# Substitutions in a minibinder against a phage deformylase

The target was Def N-formylmethionyl-tRNA deformylase from an uncultured Caudovirales phage.

Target sequence: MSEVISFNTDELAKPILAPEAPPQIFGLVHESHEILSKVLPEFDFANPPVNPNEFASTLVETCKAHNGYGLSANQCGFEHRVFVAGHGDNYVAYFNPEILTTSTTTSHMAEGCLSYPFLGLHITRPDTIVVKYQDFNGETHQETFDGLTARIIQHELDHLNGIVYTSRAKPLALQMSLKKRDKLMKKLRLK

Starting binder sequence: DDDDDDDEDLEKLLKKLLKQFDEVVEAYEDVEENNGDISMEEYKEIDKKFLEVFKSLSKIFKKYGDNKKVREFLEEILEVAQMMLQIIMNYFKF

The two are predicted to dock like this:
Amino acid sequence: MSEVISFNTDELAKPILAPEAPPQIFGLVHESHEILSKVLPEFDFANPPVNPNEFASTLVETCKAHNGYGLSANQCGFEHRVFVAGHGDNYVAYFNPEILTTSTTTSHMAEGCLSYPFLGLHITRPDTIVVKYQDFNGETHQETFDGLTARIIQHELDHLNGIVYTSRAKPLALQMSLKKRDKLMKKLRLK
Amino acid sequence: DDDDDDDEDLEKLLKKLLKQFDEVVEAYEDVEENNGDISMEEYKEIDKKFLEVFKSLSKIFKKYGDNKKVREFLEEILEVAQMMLQIIMNYFKF
């Protein structure tokens, strides 16, 4: 618990982030990019492919720069089994996450995604989940999540398994939402 | 007589719809003024308000959908409401 909080505080509060230099962020891949449908490999803390602290911090800053509640590594073009989730100044990085159990109760709620601008879809998901994950130090945690946090985590974990929320929507609802999205994007370009 | 009763029912339903529509327009404007910085609880309340608009639309379509003027008006309201909701959802990204 406290080390997850320290992770966010230590990395994001560094005085090296001077006002003249904006935080480093990643670019987002286009929604058609094949990486969004790939199952991502485990992050190897014994031989890390990237510095886990630096990567997680940049992923958080990327998510914040886009006003997102969550962001997975493959949305930025990286094949690492990690996502970040949070709000405001309180983001947590989840390495190698695994859902252990889900509730039988579900909710049908709207979801959006940074990789699919202006595409809202109603998705049914379990209300409560138990998740096993590693923090940026490679230490294992197990937590129960519910409500909107549980929904965000399930959405991001899907990304790591190559599943995007469009595949969880009813086909006709998806087609209708795509048409509405196209109309909206045309109007915004005319402004 | 019967014609008057139908007109009164439609008028009452349309007044309710337009009041509900005004509420979602205000919610949309508030979200835009705050650049989408709203809480999860605020989003759930906004979503409920849009649901009420869609319920009222459905009810009027069922009773008066054969009237072309009514149908065309309701379709315009539906399109605008759906567009506002999509914009709000774009701020609330997972």

All structures and changes in binding described here were predicted by computation, and none was measured.

1. I87R/F94L was disfavored by the calculation relative to the starting binder, which remained the template, the best design so far. Binder F94, the terminal residue, had rested against target E111, R151, I152 and H155 and made a backbone hydrogen bond with G112, while binder I87 touched target L184. The variant could not be placed reliably. Losing the ring or putting a charge beside a leucine could each have been responsible.

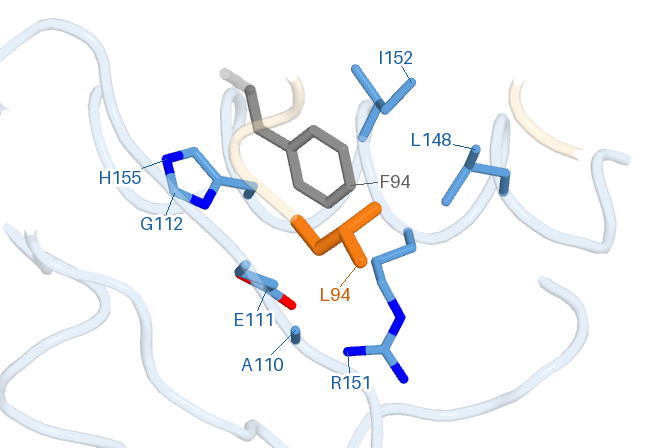
F94L is overlaid on the template's pose, with the old side chain gray, the new one orange and target residues, including E111, R151, I152 and H155, blue. Dashes in these pictures mark polar contacts in a single prediction; the description keeps to bonds found in a majority of the models.

2. The calculation disfavored Y43A/K44L/Q82R/K93S. In the template, binder K44 lay against target M109, binder Q82 against target K180, and binder K93 against target L114, with a backbone hydrogen bond to Y69. Binder Y43 only grazed target A110. Shortening positions 43 and 93 may have removed useful packing, but the new contacts were too uncertain to tell.

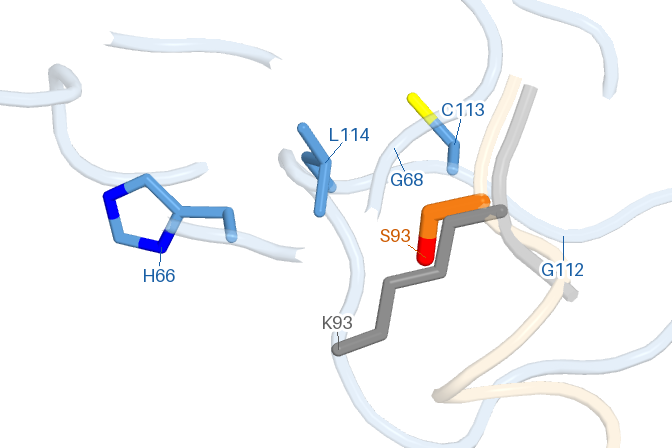
K93S is shown with target H66, G112, C113 and L114.

3. F92N/F94G was also disfavored. It stripped both aromatic rings from the binder's terminal loop, where F92 had covered target Y69 and F94 had reached target I152 and H155. No dependable arrangement emerged, plausibly because asparagine and glycine offered little nonpolar surface to bury.

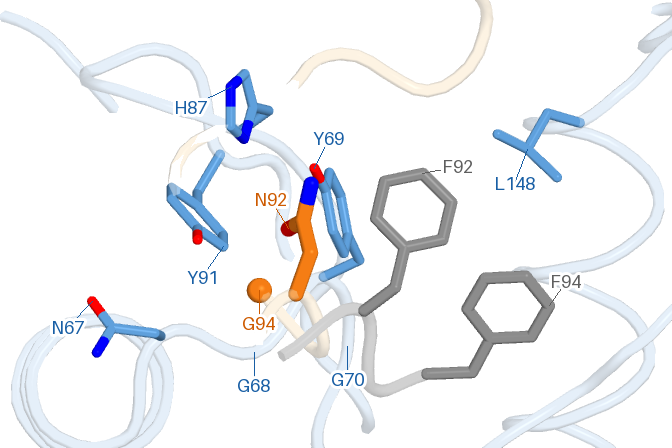
F92N/F94G is overlaid on the template's pose near target Y69, H87 and L148.

4. M40F/Q82L/Q86L/F94I came out disfavored, leaving the template unchanged. Binder M40, on helix 2, had contacted target Y69, L148 and I152, and binder Q86 had hydrogen-bonded to the backbone of target G120. A leucine side chain cannot make that bond, and isoleucine lacks phenylalanine's flat face. Both were possible costs, although the variant's position was unresolved.

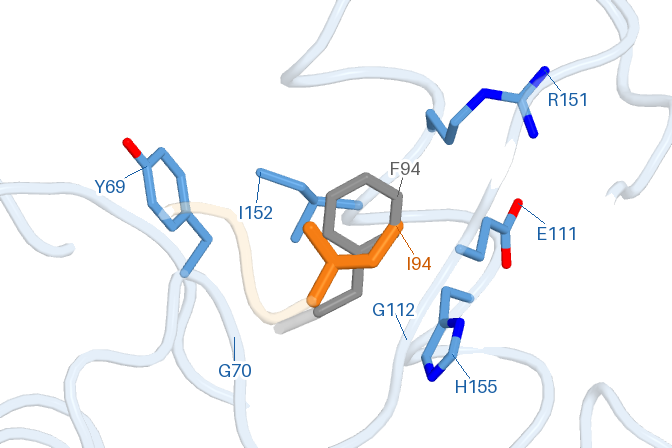
F94I appears among target Y69, E111, I152 and H155.

5. With M40I/M83W/N90L/F94V, the design was again disfavored. Along the binder's helix 3, M83 had met target L184 and K187, and N90 had met target F118. All the replacements were hydrophobic, yet no convincing complex was predicted, suggesting that nonpolar character without the appropriate shape was insufficient.

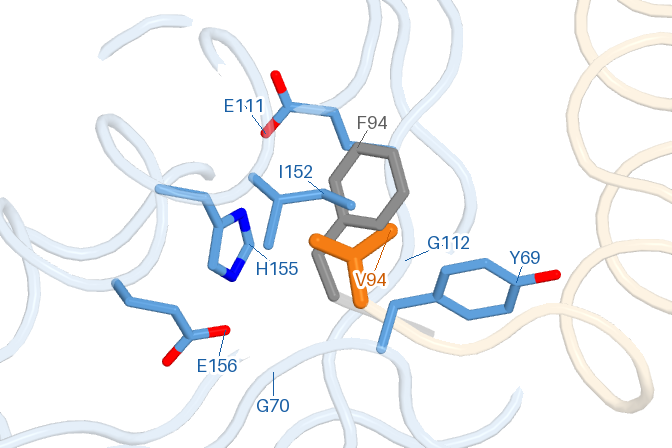
F94V is shown beside target Y69, E111, I152 and H155.

6. The calculation disfavored Q86S/N90Y/K93N/F94K as well. These substitutions shortened the binder side chains that had reached target G120 and L114, enlarged the one beside target F118, and replaced the terminal ring with a charge. Lysine might have been repelled by target R151, but there was no trustworthy geometry to confirm this.

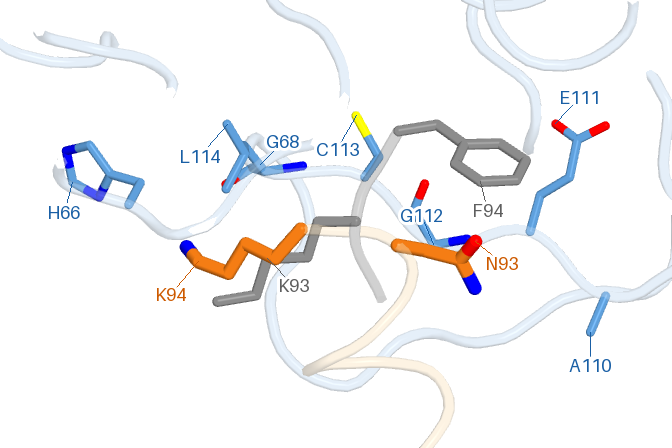
K93N/F94K is overlaid on the template's pose near target H66, E111, G112 and L114.

7. M40D/N90H/F92L/F94M was disfavored and set aside. Binder M40, F92 and F94 had together covered target Y69, L148 and I152, while binder N90 touched target F118. The variant's placement was uncertain. Burying aspartate on a largely nonpolar patch would be costly, though the lost rings could have mattered as much.

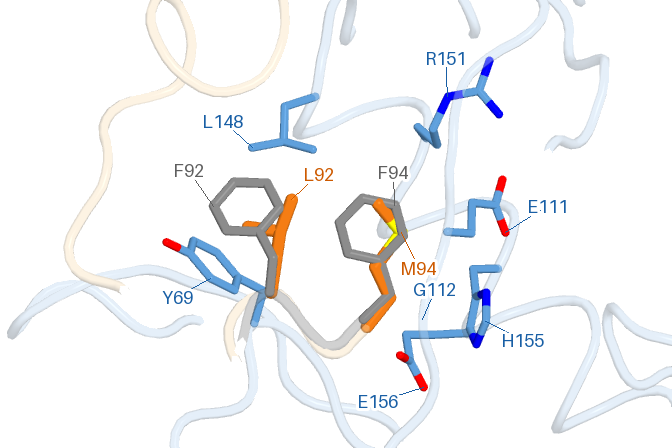
F92L/F94M appears with target Y69, E111, L148 and H155.

8. V80N/N90H was favored by the calculation and became the template. Binder H90 lay against target F118, as asparagine had, and position 80 made no persistent target contact before or after. Elsewhere, binder Y43 gained packing with target M109, and binder D47 a hydrogen bond to target H122. Histidine's ring may have suited its aromatic neighbor, in which case the other substitutions in design 7 had outweighed it.

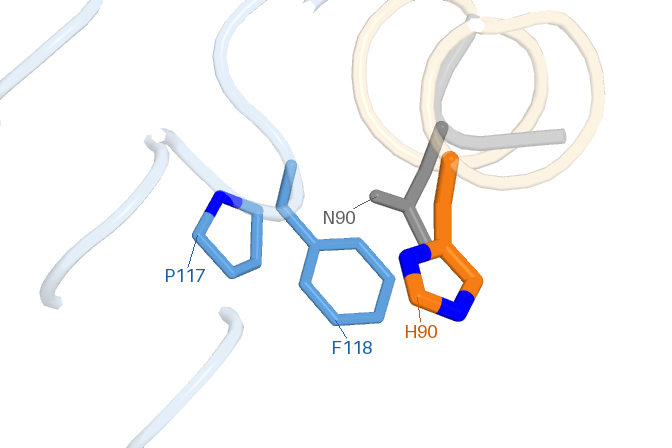
N90H is shown beside target P117 and F118.

9. Against this new template, K44I/Y91S was disfavored. Binder K44 had only brushed target M109 and L148, as binder Y91 had target N67. Such marginal contacts did not explain the outcome or why the variant could not be positioned reliably.

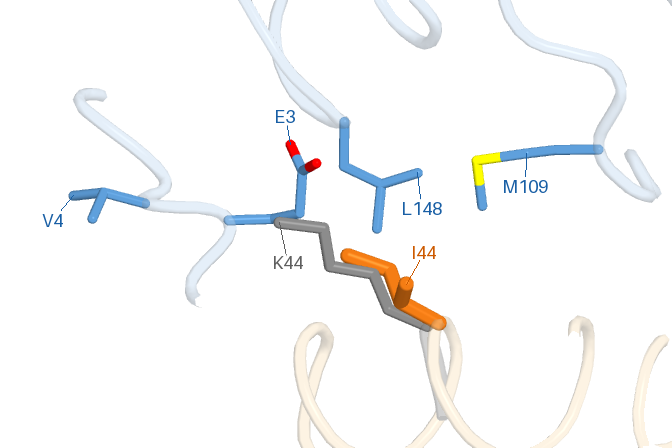
K44I appears near target E3, V4, M109 and L148.

10. The calculation strongly disfavored K44Y/D47R/E79D/F92Y. Binder D47 had hydrogen-bonded to target H122 and the backbone of A110, and binder E79 had formed salt bridges with target K180 and K183. A long, positive arginine probably could not replace aspartate as a hydrogen-bond acceptor. With no reliable complex, however, the added bulk near target M109 and the new hydroxyl near target Y69 also remained suspects.

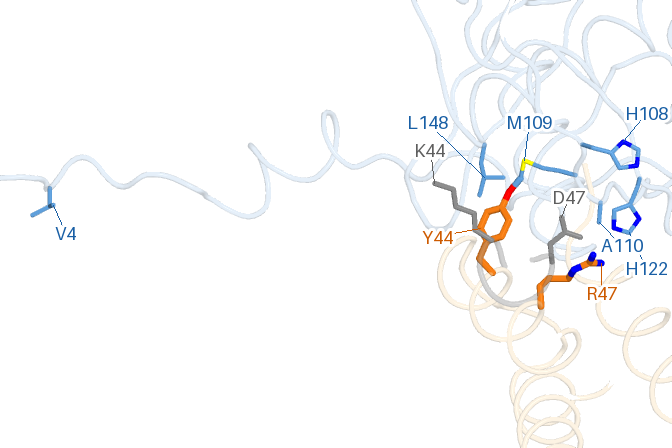
K44Y/D47R is shown with target M109, A110, H122 and L148.

11. K44E/E72K/E79D/M83E was favored, and all four substitutions were carried forward. Binder E83 kept methionine's contact with target L184 while adding packing against K180 and a salt bridge to K187, so an acid appeared to suit this lysine-rich helix. Binder E44 settled against target M109 and L148, and position 72 made no lasting contact. Binder D79, also present in design 10, kept the bridge to target K180 but lost that to K183.

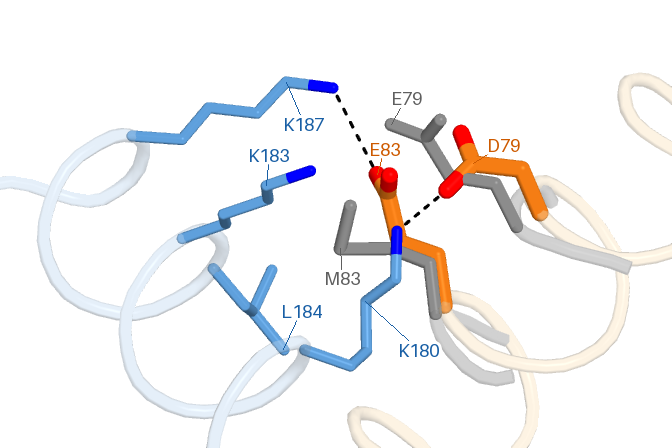
E79D/M83E appears alongside target K180, K183, L184 and K187.

12. The calculation favored L18E/K93R, making it the template. Binder R93 preserved lysine's hydrogen bonds to the backbones of target H66 and Y69 and its packing with C113 and L114, and additionally reached G112. Arginine's larger side chain may have fitted this loop more fully. Binder position 18 had no regular target contact, though an indirect effect was possible.

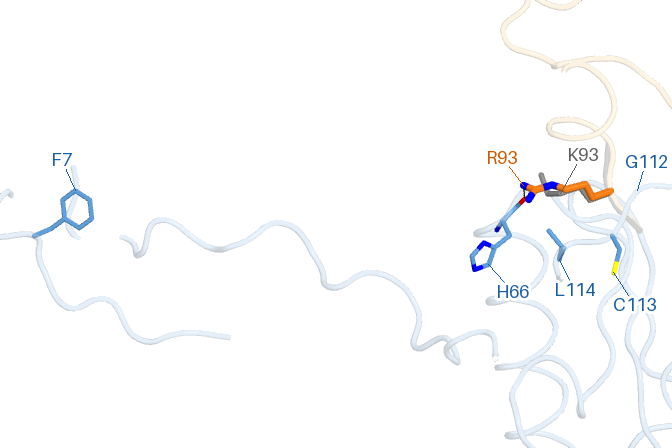
K93R is shown with target H66, G112, C113 and L114.

13. I38L/E44D/L51F/F92L was strongly disfavored and discarded. Binder L92 left target Y69 for A110 and a backbone hydrogen bond with G112, while binder position 38 still only skimmed Y69. On the binder's helix 2, D44 scarcely reached target M109, F51 lost target H122, Y43 lost its packing with target M109, and both Y43 and D47 lost hydrogen bonds to target A110. Binder M89 and H90 gained contacts, which apparently could not compensate for the loosened helix.

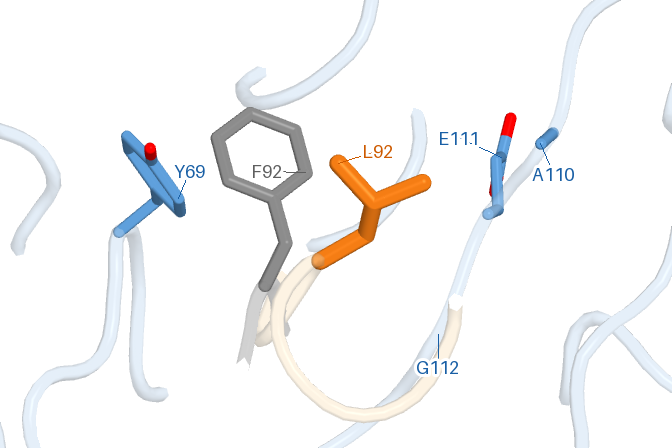
F92L appears with target Y69, A110, E111 and G112.

14. F21H/Q82L was favored and took over as the template. Binder L82 lay against target K180, as glutamine had, position 21 stayed out of steady contact, and binder L78 lost its contact with target M176. Leucine may have suited lysine's aliphatic stem, but the contacts offered no clear explanation, and Q82L had not rescued design 4.

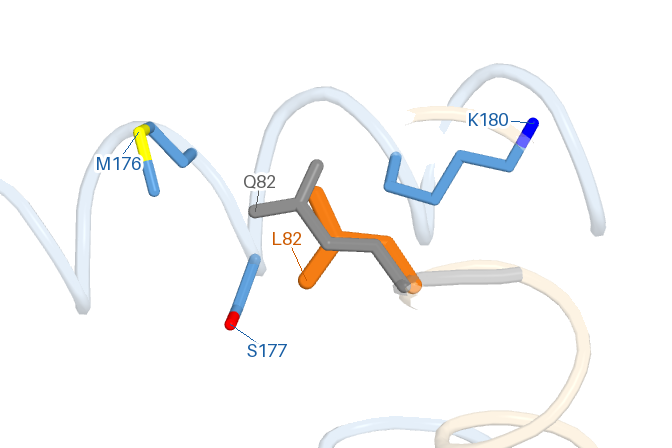
Q82L is shown near target M176, S177 and K180.

15. The calculation favored D37Q/S39A/Y43F/L85F, and these substitutions were kept. Where leucine had only grazed target A110 and H122, binder F85 packed against both and G120, suggesting that it filled spare room. Binder F43 stayed against target M109, A110 and L148 without tyrosine's hydrogen bond, and positions 37 and 39 made no persistent contact. Binder I38 gained a backbone hydrogen bond to target Y69, and binder M40 and L78 reached target H87 and M176, respectively. Binder R93 lost its bond to target H66.

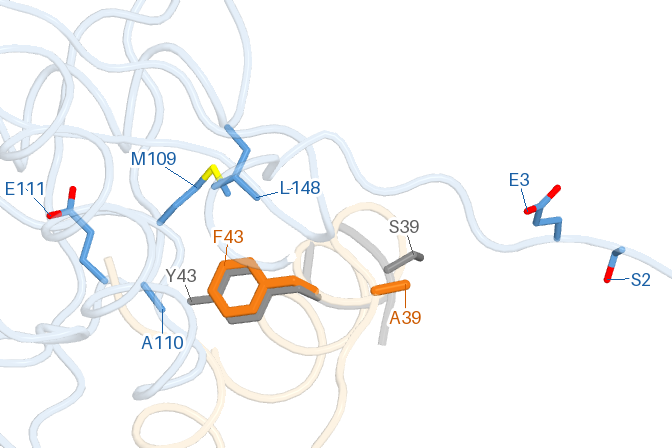
S39A/Y43F appears with target E3, M109, A110 and L148.

Design 15 was the best overall, strongly favored by the calculation over the starting binder and with a confidently predicted interface.

Final sequence: DDDDDDDEDLEKLLKKLEKQHDEVVEAYEDVEENNGQIAMEEFEEIDKKFLEVFKSLSKIFKKYGDNKKVRKFLEEILDNALEMFQIIMHYFRF

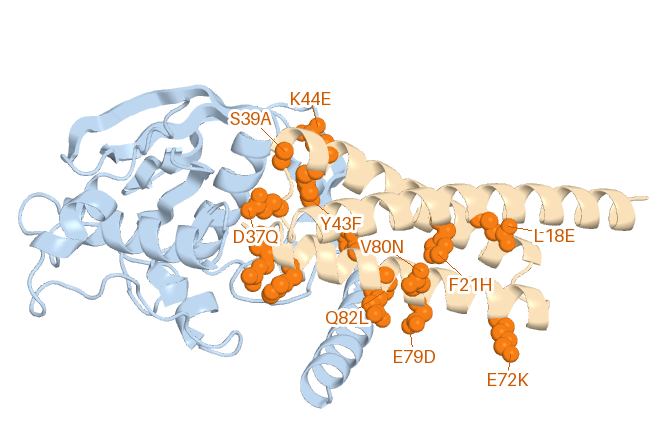
The whole final complex is shown with the target pale blue, the binder pale orange and side chains that differ from the start as orange spheres.

Because substitutions always came in groups, preferences at individual positions remained inferences. In the binder's terminal loop, the predictions favored phenylalanine at 94 against target E111, R151, I152 and H155, phenylalanine at 92 against target Y69, and a long basic residue, preferably arginine, at 93. On the binder's helix 2, they favored nonpolar M40 and aromatic F43 around target L148, glutamate at 44 beside target M109, and L51 and hydrogen-bonding D47 at target H122.

On the binder's helix 3, they favored acids at 79 and 83 facing target K180, K183 and K187, with nonpolar L78, L82 and I87 alongside. They also favored rings at 85 and 90, against target H122 and F118, with Q86 retained to hydrogen-bond with target G120 and S177.

The changes to avoid were chiefly replacements of binder F94 or F92, since every design containing one was disfavored. Shortening binder residue 93, replacing M40 or Q86, and putting arginine at 47 or 87 also appeared only in disfavored designs.